Mutating a nanobody against the ribosome-associated translation inhibitor RaiA

The target was RaiA from Candidatus Doudnabacteria: MKIAIKGTNLQLTSSIKQYVEEKVGNLDKYLKHVIEAKVELEKDRHHHTGDVMRAEVMLVLGSKILRADASSEDIFASVDLVIPKLKEQISKFKDKRETLKRRGARSAKKKF

The starting nanobody, numbered sequentially along its chain, was: EVQLVESGGGLVQAGGSLRLSCVASGIIISKHTLAWYRQPPGNERDWVATISKIVIDYADSVKGRFTVSRDNAKNTLYLQMNSLEPEDTATYYCWDYRSDIWGQGTLVTVSS

Structure prediction before any mutation:
């Protein structure tokens, strides 16, 4: 999958880029046909302490987007936290797609 | 050949406590990002908690009641569940991010 990384109010070091590419790139194992992963890493410019480092990942699957974000005091931690939330969205997308196929067929049968 | 085996599920009264275990083989648990998910009967698999080298986080619905931890000597991930509610009834799964391997799950039933 193609990975695009954007930093907002923080510098994208080589170690940050490598960490994102490793963590997000591993998602290929269980969701095929991902066109692109768009990653935004942001430091909150209005606060100086607390959960000011945000990581957001958007997986583009044609017309569908799967998204998750997480914040913490450390950008590497935020990347760690976003992955299982994104896995949750991936799993729900797979389940919902299968359910909609069955519901669509059932709805067609019940049409007048 | 990564393997995760959950145990410790069972029937418990509301307000009770239960500790789940996830024994890992084929990975070194202290070096991995792992997560707990749960699947209520007839529902989707929801994220519960994450632990990595640098961070721990919980779903809002379980914050203050559930605690994730690990014992590196036993290569085991734990989920301590306190103040259990009927809505916590689910099959609980551990997941290893790097391998994308799930355990087989352990059933928790909370009766009112």

All structures and binding effects below were computed, not measured.

The first mutant changed the binder's S to T at position 99 and D to E at position 100, and was predicted to bind far more poorly than the starting design, the initial baseline. In CDR3, S99 had no steady contact, whereas D100 lay against the target's Y30 and formed a salt bridge with its K87. The mutant had no reliable placement, so a mismatch from the longer glutamate was only a guess.

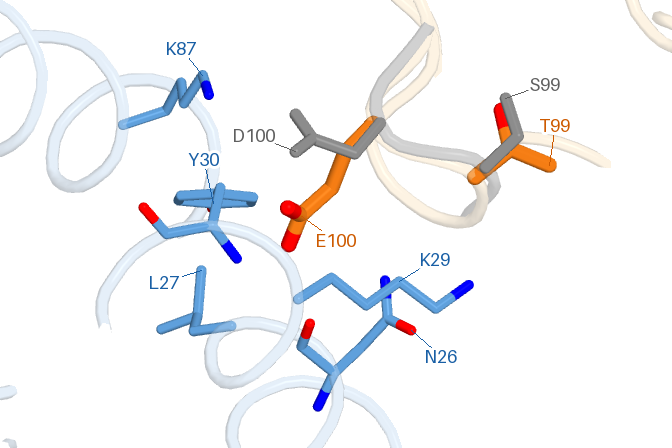
S99T and D100E on the baseline pose near target Y30 and K87, with old side chains gray, new ones orange and target residues blue. The close-ups each come from a single predicted structure, whose polar contacts are dashed; only those that persist from model to model count as bonds in the text.

Incorporating T to N at position 50 and D to N at position 100 sharply reduced predicted affinity. T50, in CDR2, had rested against the target's L81 and P84, a nonpolar patch that may suit an amide poorly. Asparagine at 100 also lacked the charge to pair with target K87. No dependable pose emerged.

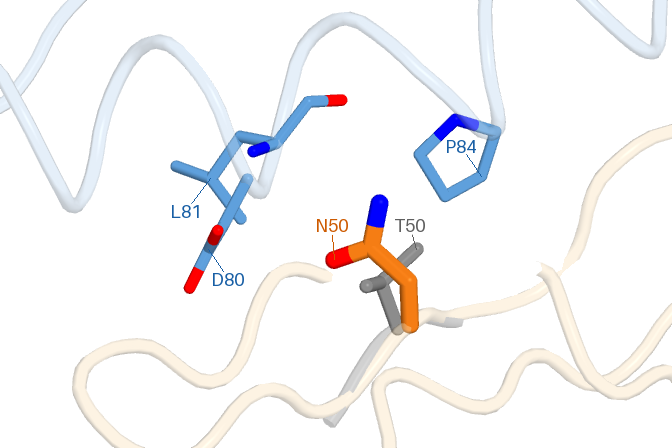
T50N on the baseline pose, beside target D80, L81 and P84.

For Y to K at position 97 with D to G at position 100, the forecast was much worse binding. The binder's Y97 had hydrogen-bonded to the backbone of target K23 and touched K23, N26 and I83. The model could not place this mutant, perhaps because it added a positive charge and removed a negative one beside the target's lysines.

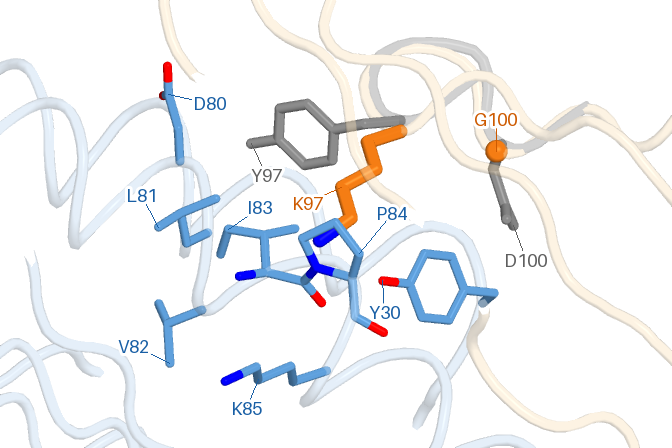
Y97K and D100G on the baseline pose, with target Y30, I83 and P84.

Changing S to A at position 52 and D to T at position 57 presumably made the binder far inferior to the baseline. S52 had hydrogen-bonded to target D80, which alanine's side chain cannot do, and D57 had leaned on target L81. With the pose uncertain, the two effects could not be separated.

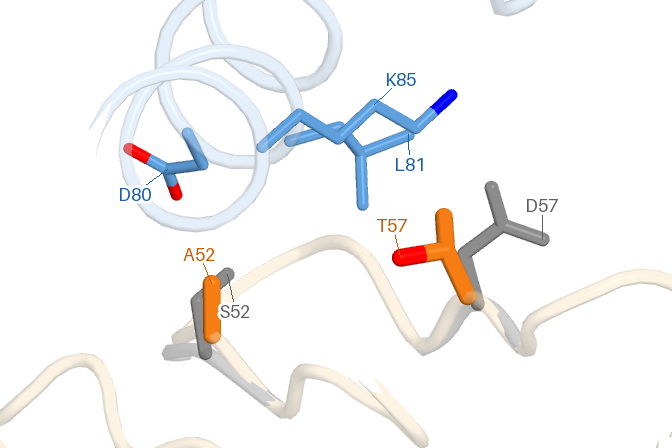
S52A and D57T on the baseline pose, near target D80, L81 and K85.

Together, I to V at position 54 and V to G at position 55 severely hindered modelled binding. I54 had covered the target's F76, A77 and D80, and V55 its A77 and L81. Trimming both may have removed too much nonpolar surface or loosened CDR2, and no convincing complex was found.

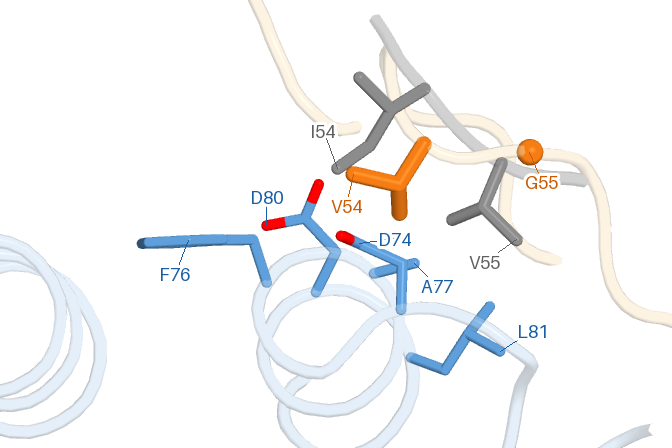
I54V and V55G on the baseline pose, facing target F76, A77, D80 and L81.

Against the baseline, Y to W at position 97 with R to I at position 98 was predicted to give a much poorer binder. Tryptophan is bulkier and lacks the hydroxyl of Y97, which had sat beside target K23. R98 had hydrogen-bonded to target N26 and K29 through backbone, so its side chain's role was unclear. The mutant's placement was unreliable.

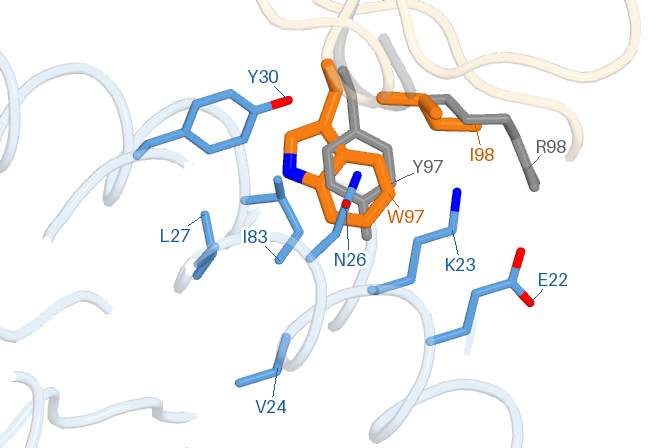
Y97W and R98I near target K23, N26 and I83.

Introducing I to V at position 54 and D to Y at position 100 greatly lowered expected affinity, and the pose was again uncertain. Valine offered less surface to target F76 and A77, while tyrosine put a large neutral ring where an acid had paired with target K87. Either could have been responsible.

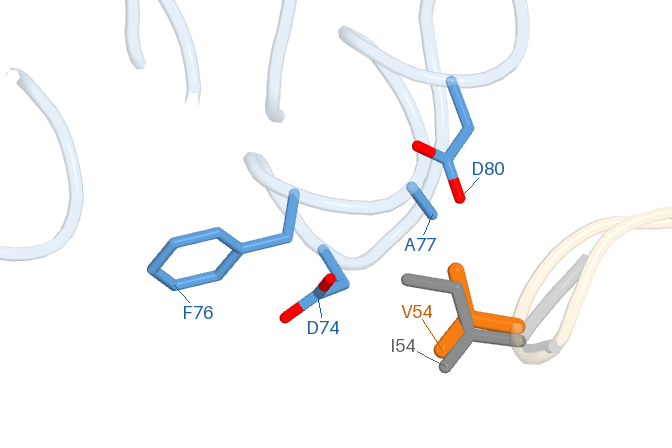
I54V on the baseline pose, beside target F76, A77 and D80.

The prediction for T to G at position 50 with R to K at position 98 was much better binding. G50 only grazed target L81, and K98 only grazed target K29. Elsewhere, the binder's T33 gained contact with target D80 and P84, and its S52 with L81, while I54 lost its contacts. Removing the threonine may have let the binder settle differently against this helix. This mutant became the baseline.

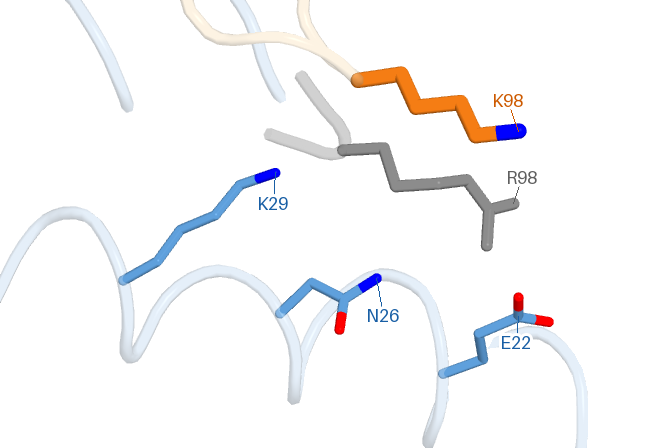
R98K near target E22, N26 and K29.

Next, V to A at position 55 with K to R at position 98 made the binder presumably superior to the baseline. A55 merely brushed target S72, A77 and L81, where valine had pressed, and R98 had no steady contact. The binder's S52 reached target A77, its D57 met L81, and its K53 switched salt bridges from D80 to D74. A smaller residue may have helped its neighbors approach. Both mutations were kept, restoring the original arginine and suggesting that G50 had driven the previous gain.

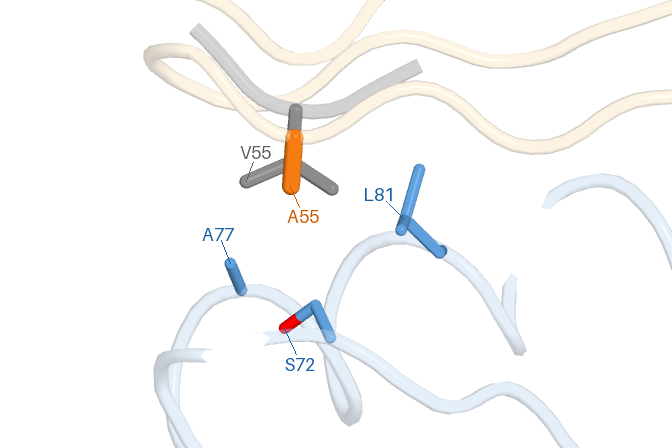
V55A beside target S72, A77 and L81.

Combining G to T at position 50 with D to E at position 100 hindered predicted binding. T50 regained target L81 and P84, but the binder's S52 lost A77 and L81. E100 kept a hydrogen bond to target Y30 yet paired with K29 instead of K87. Filling position 50 therefore seemed to come at a neighbor's expense, though the altered salt bridge may also have mattered.

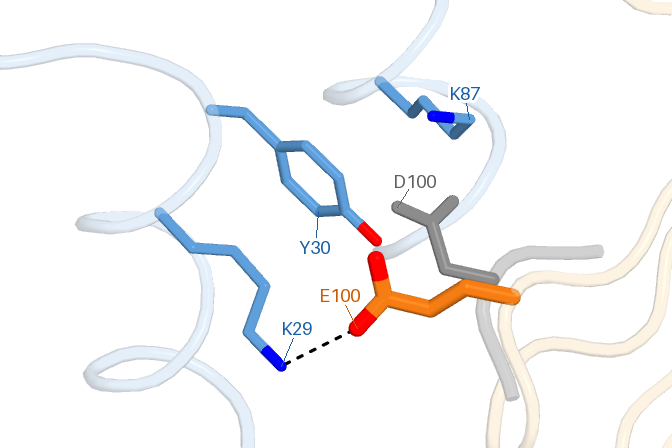
D100E among target K29, Y30 and K87.

With A to M at position 55 and D to Y at position 57, the model predicted a far poorer binder and found no trustworthy pose. In the baseline, D57 touched target L81 and formed a salt bridge with K85. Tyrosine removed that charge, and both larger side chains may have crowded the surface around L81.

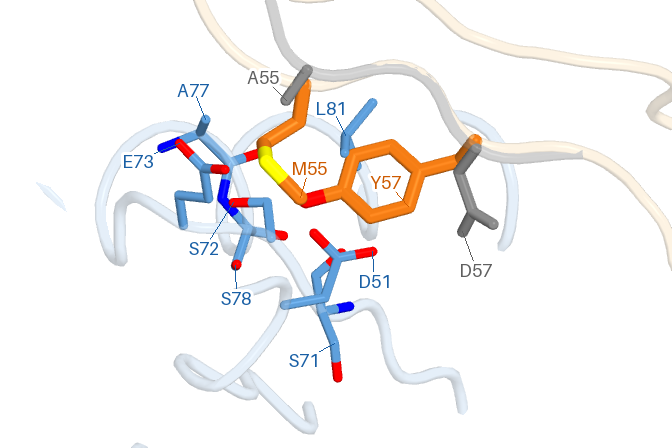
A55M and D57Y on the baseline pose, near target S72, A77 and L81.

Incorporating T to R at position 33 and A to L at position 55 cut predicted affinity steeply. T33, in CDR1, had sat against target D80. Arginine could in principle pair with that acid, but it may have been too long for the space, as may leucine near target A77. No reliable pose was available to check this.

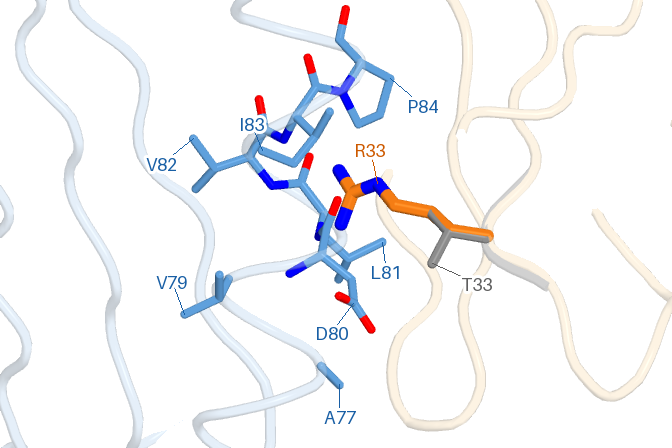
T33R on the baseline pose, near target D80, L81 and P84.

For A to V at position 55 with D to E at position 100, much worse binding was likely, and the placement became uncertain. Valine restored bulk near target A77 and L81, and glutamate lengthened the acid that had met K87. Each had appeared in a well-placed complex before, so their effects seemed to depend on the surrounding residues.

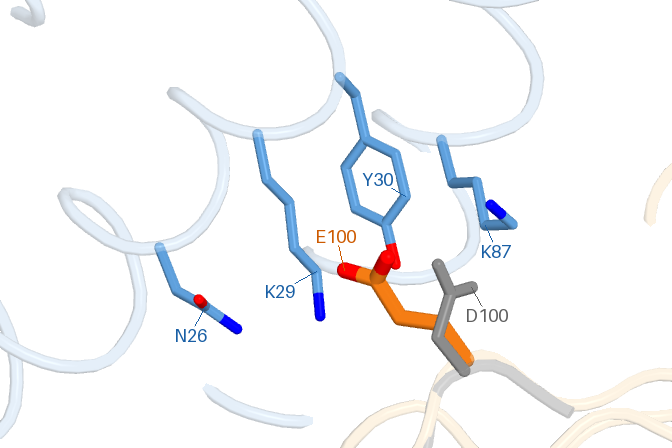
D100E on the baseline pose, near target K29, Y30 and K87.

Changing I to E at position 51 and D to N at position 57 left the binder far inferior to the baseline in the model, and shifted its pose. I51 had skimmed target L81, whereas E51 made no steady contact. N57 gave up target L81 and K85 for a glancing touch on E73, and the binder's S52 lost A77 and L81. Losing the salt bridge, or charging a position that usually faces the nanobody's core, may have displaced CDR2.

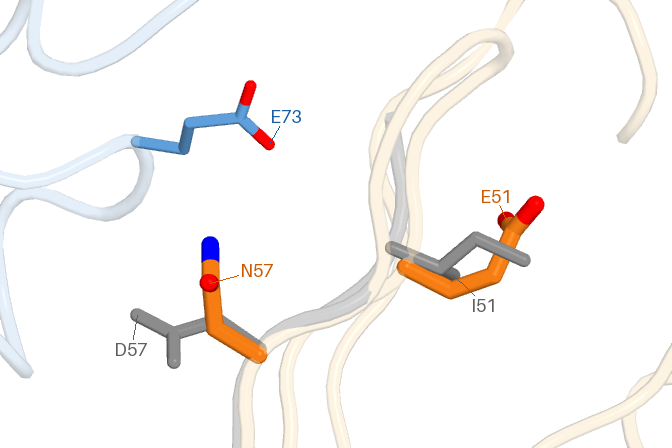
I51E and D57N near target E73, with the old binder laid onto the new pose.

The pairing of K to N at position 53 and Y to E at position 97 helped predicted binding. N53 lost the salt bridge to target D74 and made no steady contact. E97 traded tyrosine's hydrogen bonds to target K23 and N26 for a salt bridge with K23, while still touching I83. The binder's T33 regained target P84, though its D100 lost the hydrogen bond to Y30. The new charge pair was a plausible cause, but was not tested alone. This mutant became the baseline.

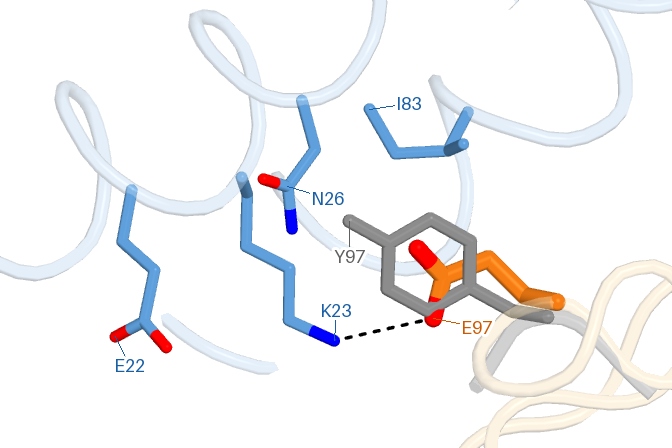
Y97E beside target K23, N26 and I83.

Against that baseline, G to T at position 50 with D to Q at position 100 was predicted to give a poorer binder. T50 again met target L81 and P84, and the binder's A55 gained L81, but its T33 lost P84 and its S52 lost L81. Neutral Q100 hydrogen-bonded to target Y30 without the salt bridge to K87. The new contacts apparently did not repay the losses.

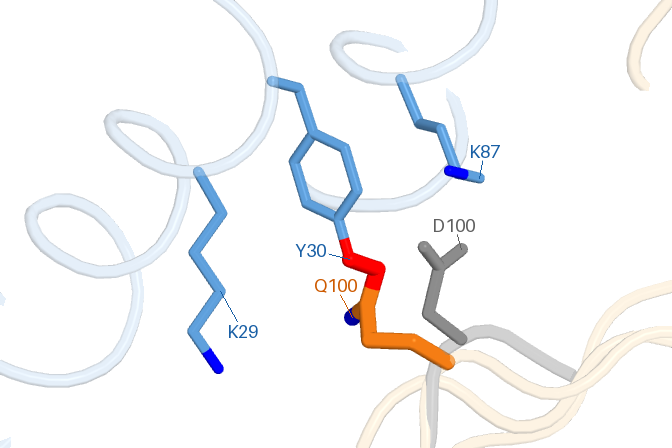
Q in place of D100, among target K29, Y30 and K87.

Introducing S to V at position 52 and I to P at position 56 greatly reduced computed affinity and left no credible pose. Valine could not replace the hydrogen bond from S52 to target D80. I56 had only brushed target L81, but proline there may have distorted the binder's backbone.

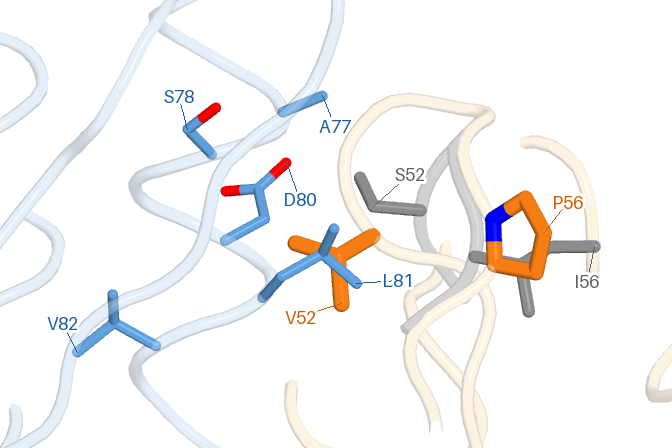
S52V and I56P on the baseline pose, near target A77, D80 and L81.

For A to P at position 55 with D to I at position 57, the prediction was much worse binding. P55 sat against target S72 and A77, and I57 against L81 and K85. Both thus made contact, but the salt bridge to K85 was gone, and proline may have strained CDR2.

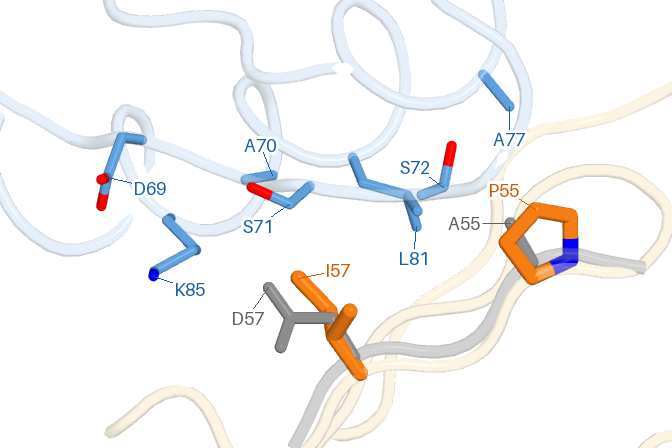
A55P and D57I near target S72, A77, L81 and K85.

The best design overall carried T to G at position 50, K to N at 53, V to A at 55 and Y to E at 97. It had a confidently modelled interface and was predicted to bind far better than the start: EVQLVESGGGLVQAGGSLRLSCVASGIIISKHTLAWYRQPPGNERDWVAGISNIAIDYADSVKGRFTVSRDNAKNTLYLQMNSLEPEDTATYYCWDERSDIWGQGTLVTVSS

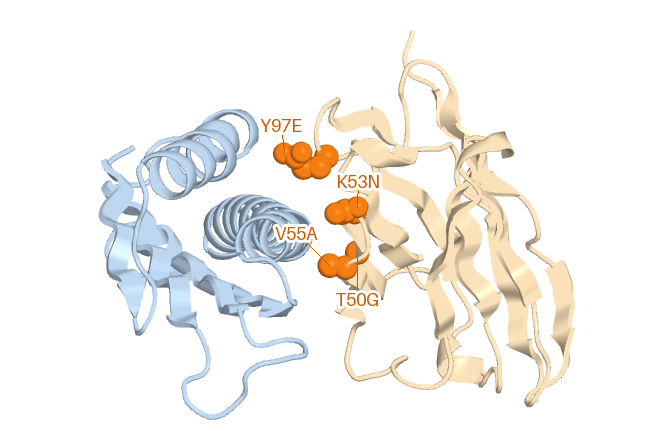
The final complex, with the target pale blue, the binder pale orange and side chains that differ from the start as orange spheres.

The predictions favored a binder that lay close along the target's helix from D80 to K92. The binder's A35, Y37, W47, W95 and W102, mostly aromatic, together covered target P84, K85, K87 and E88, and its D46 paired with K92. These positions were never mutated, so their importance was inferred from contacts alone.

Near target A77, D80 and L81, the predictions favored small binder residues: glycine at 50, alanine at 55, threonine at 33 and a serine at 52 to hydrogen-bond with D80. Around that patch they favored acids facing the target's lysines, with D57 at K85, E97 at K23 and D100 at K87. Every mutant that replaced D57 or D100 fared worse, even with glutamate at 100. Because mutations came in pairs, these preferences remained inferences, but the model argued against removing those acids, adding bulk beside target L81 or placing proline in CDR2.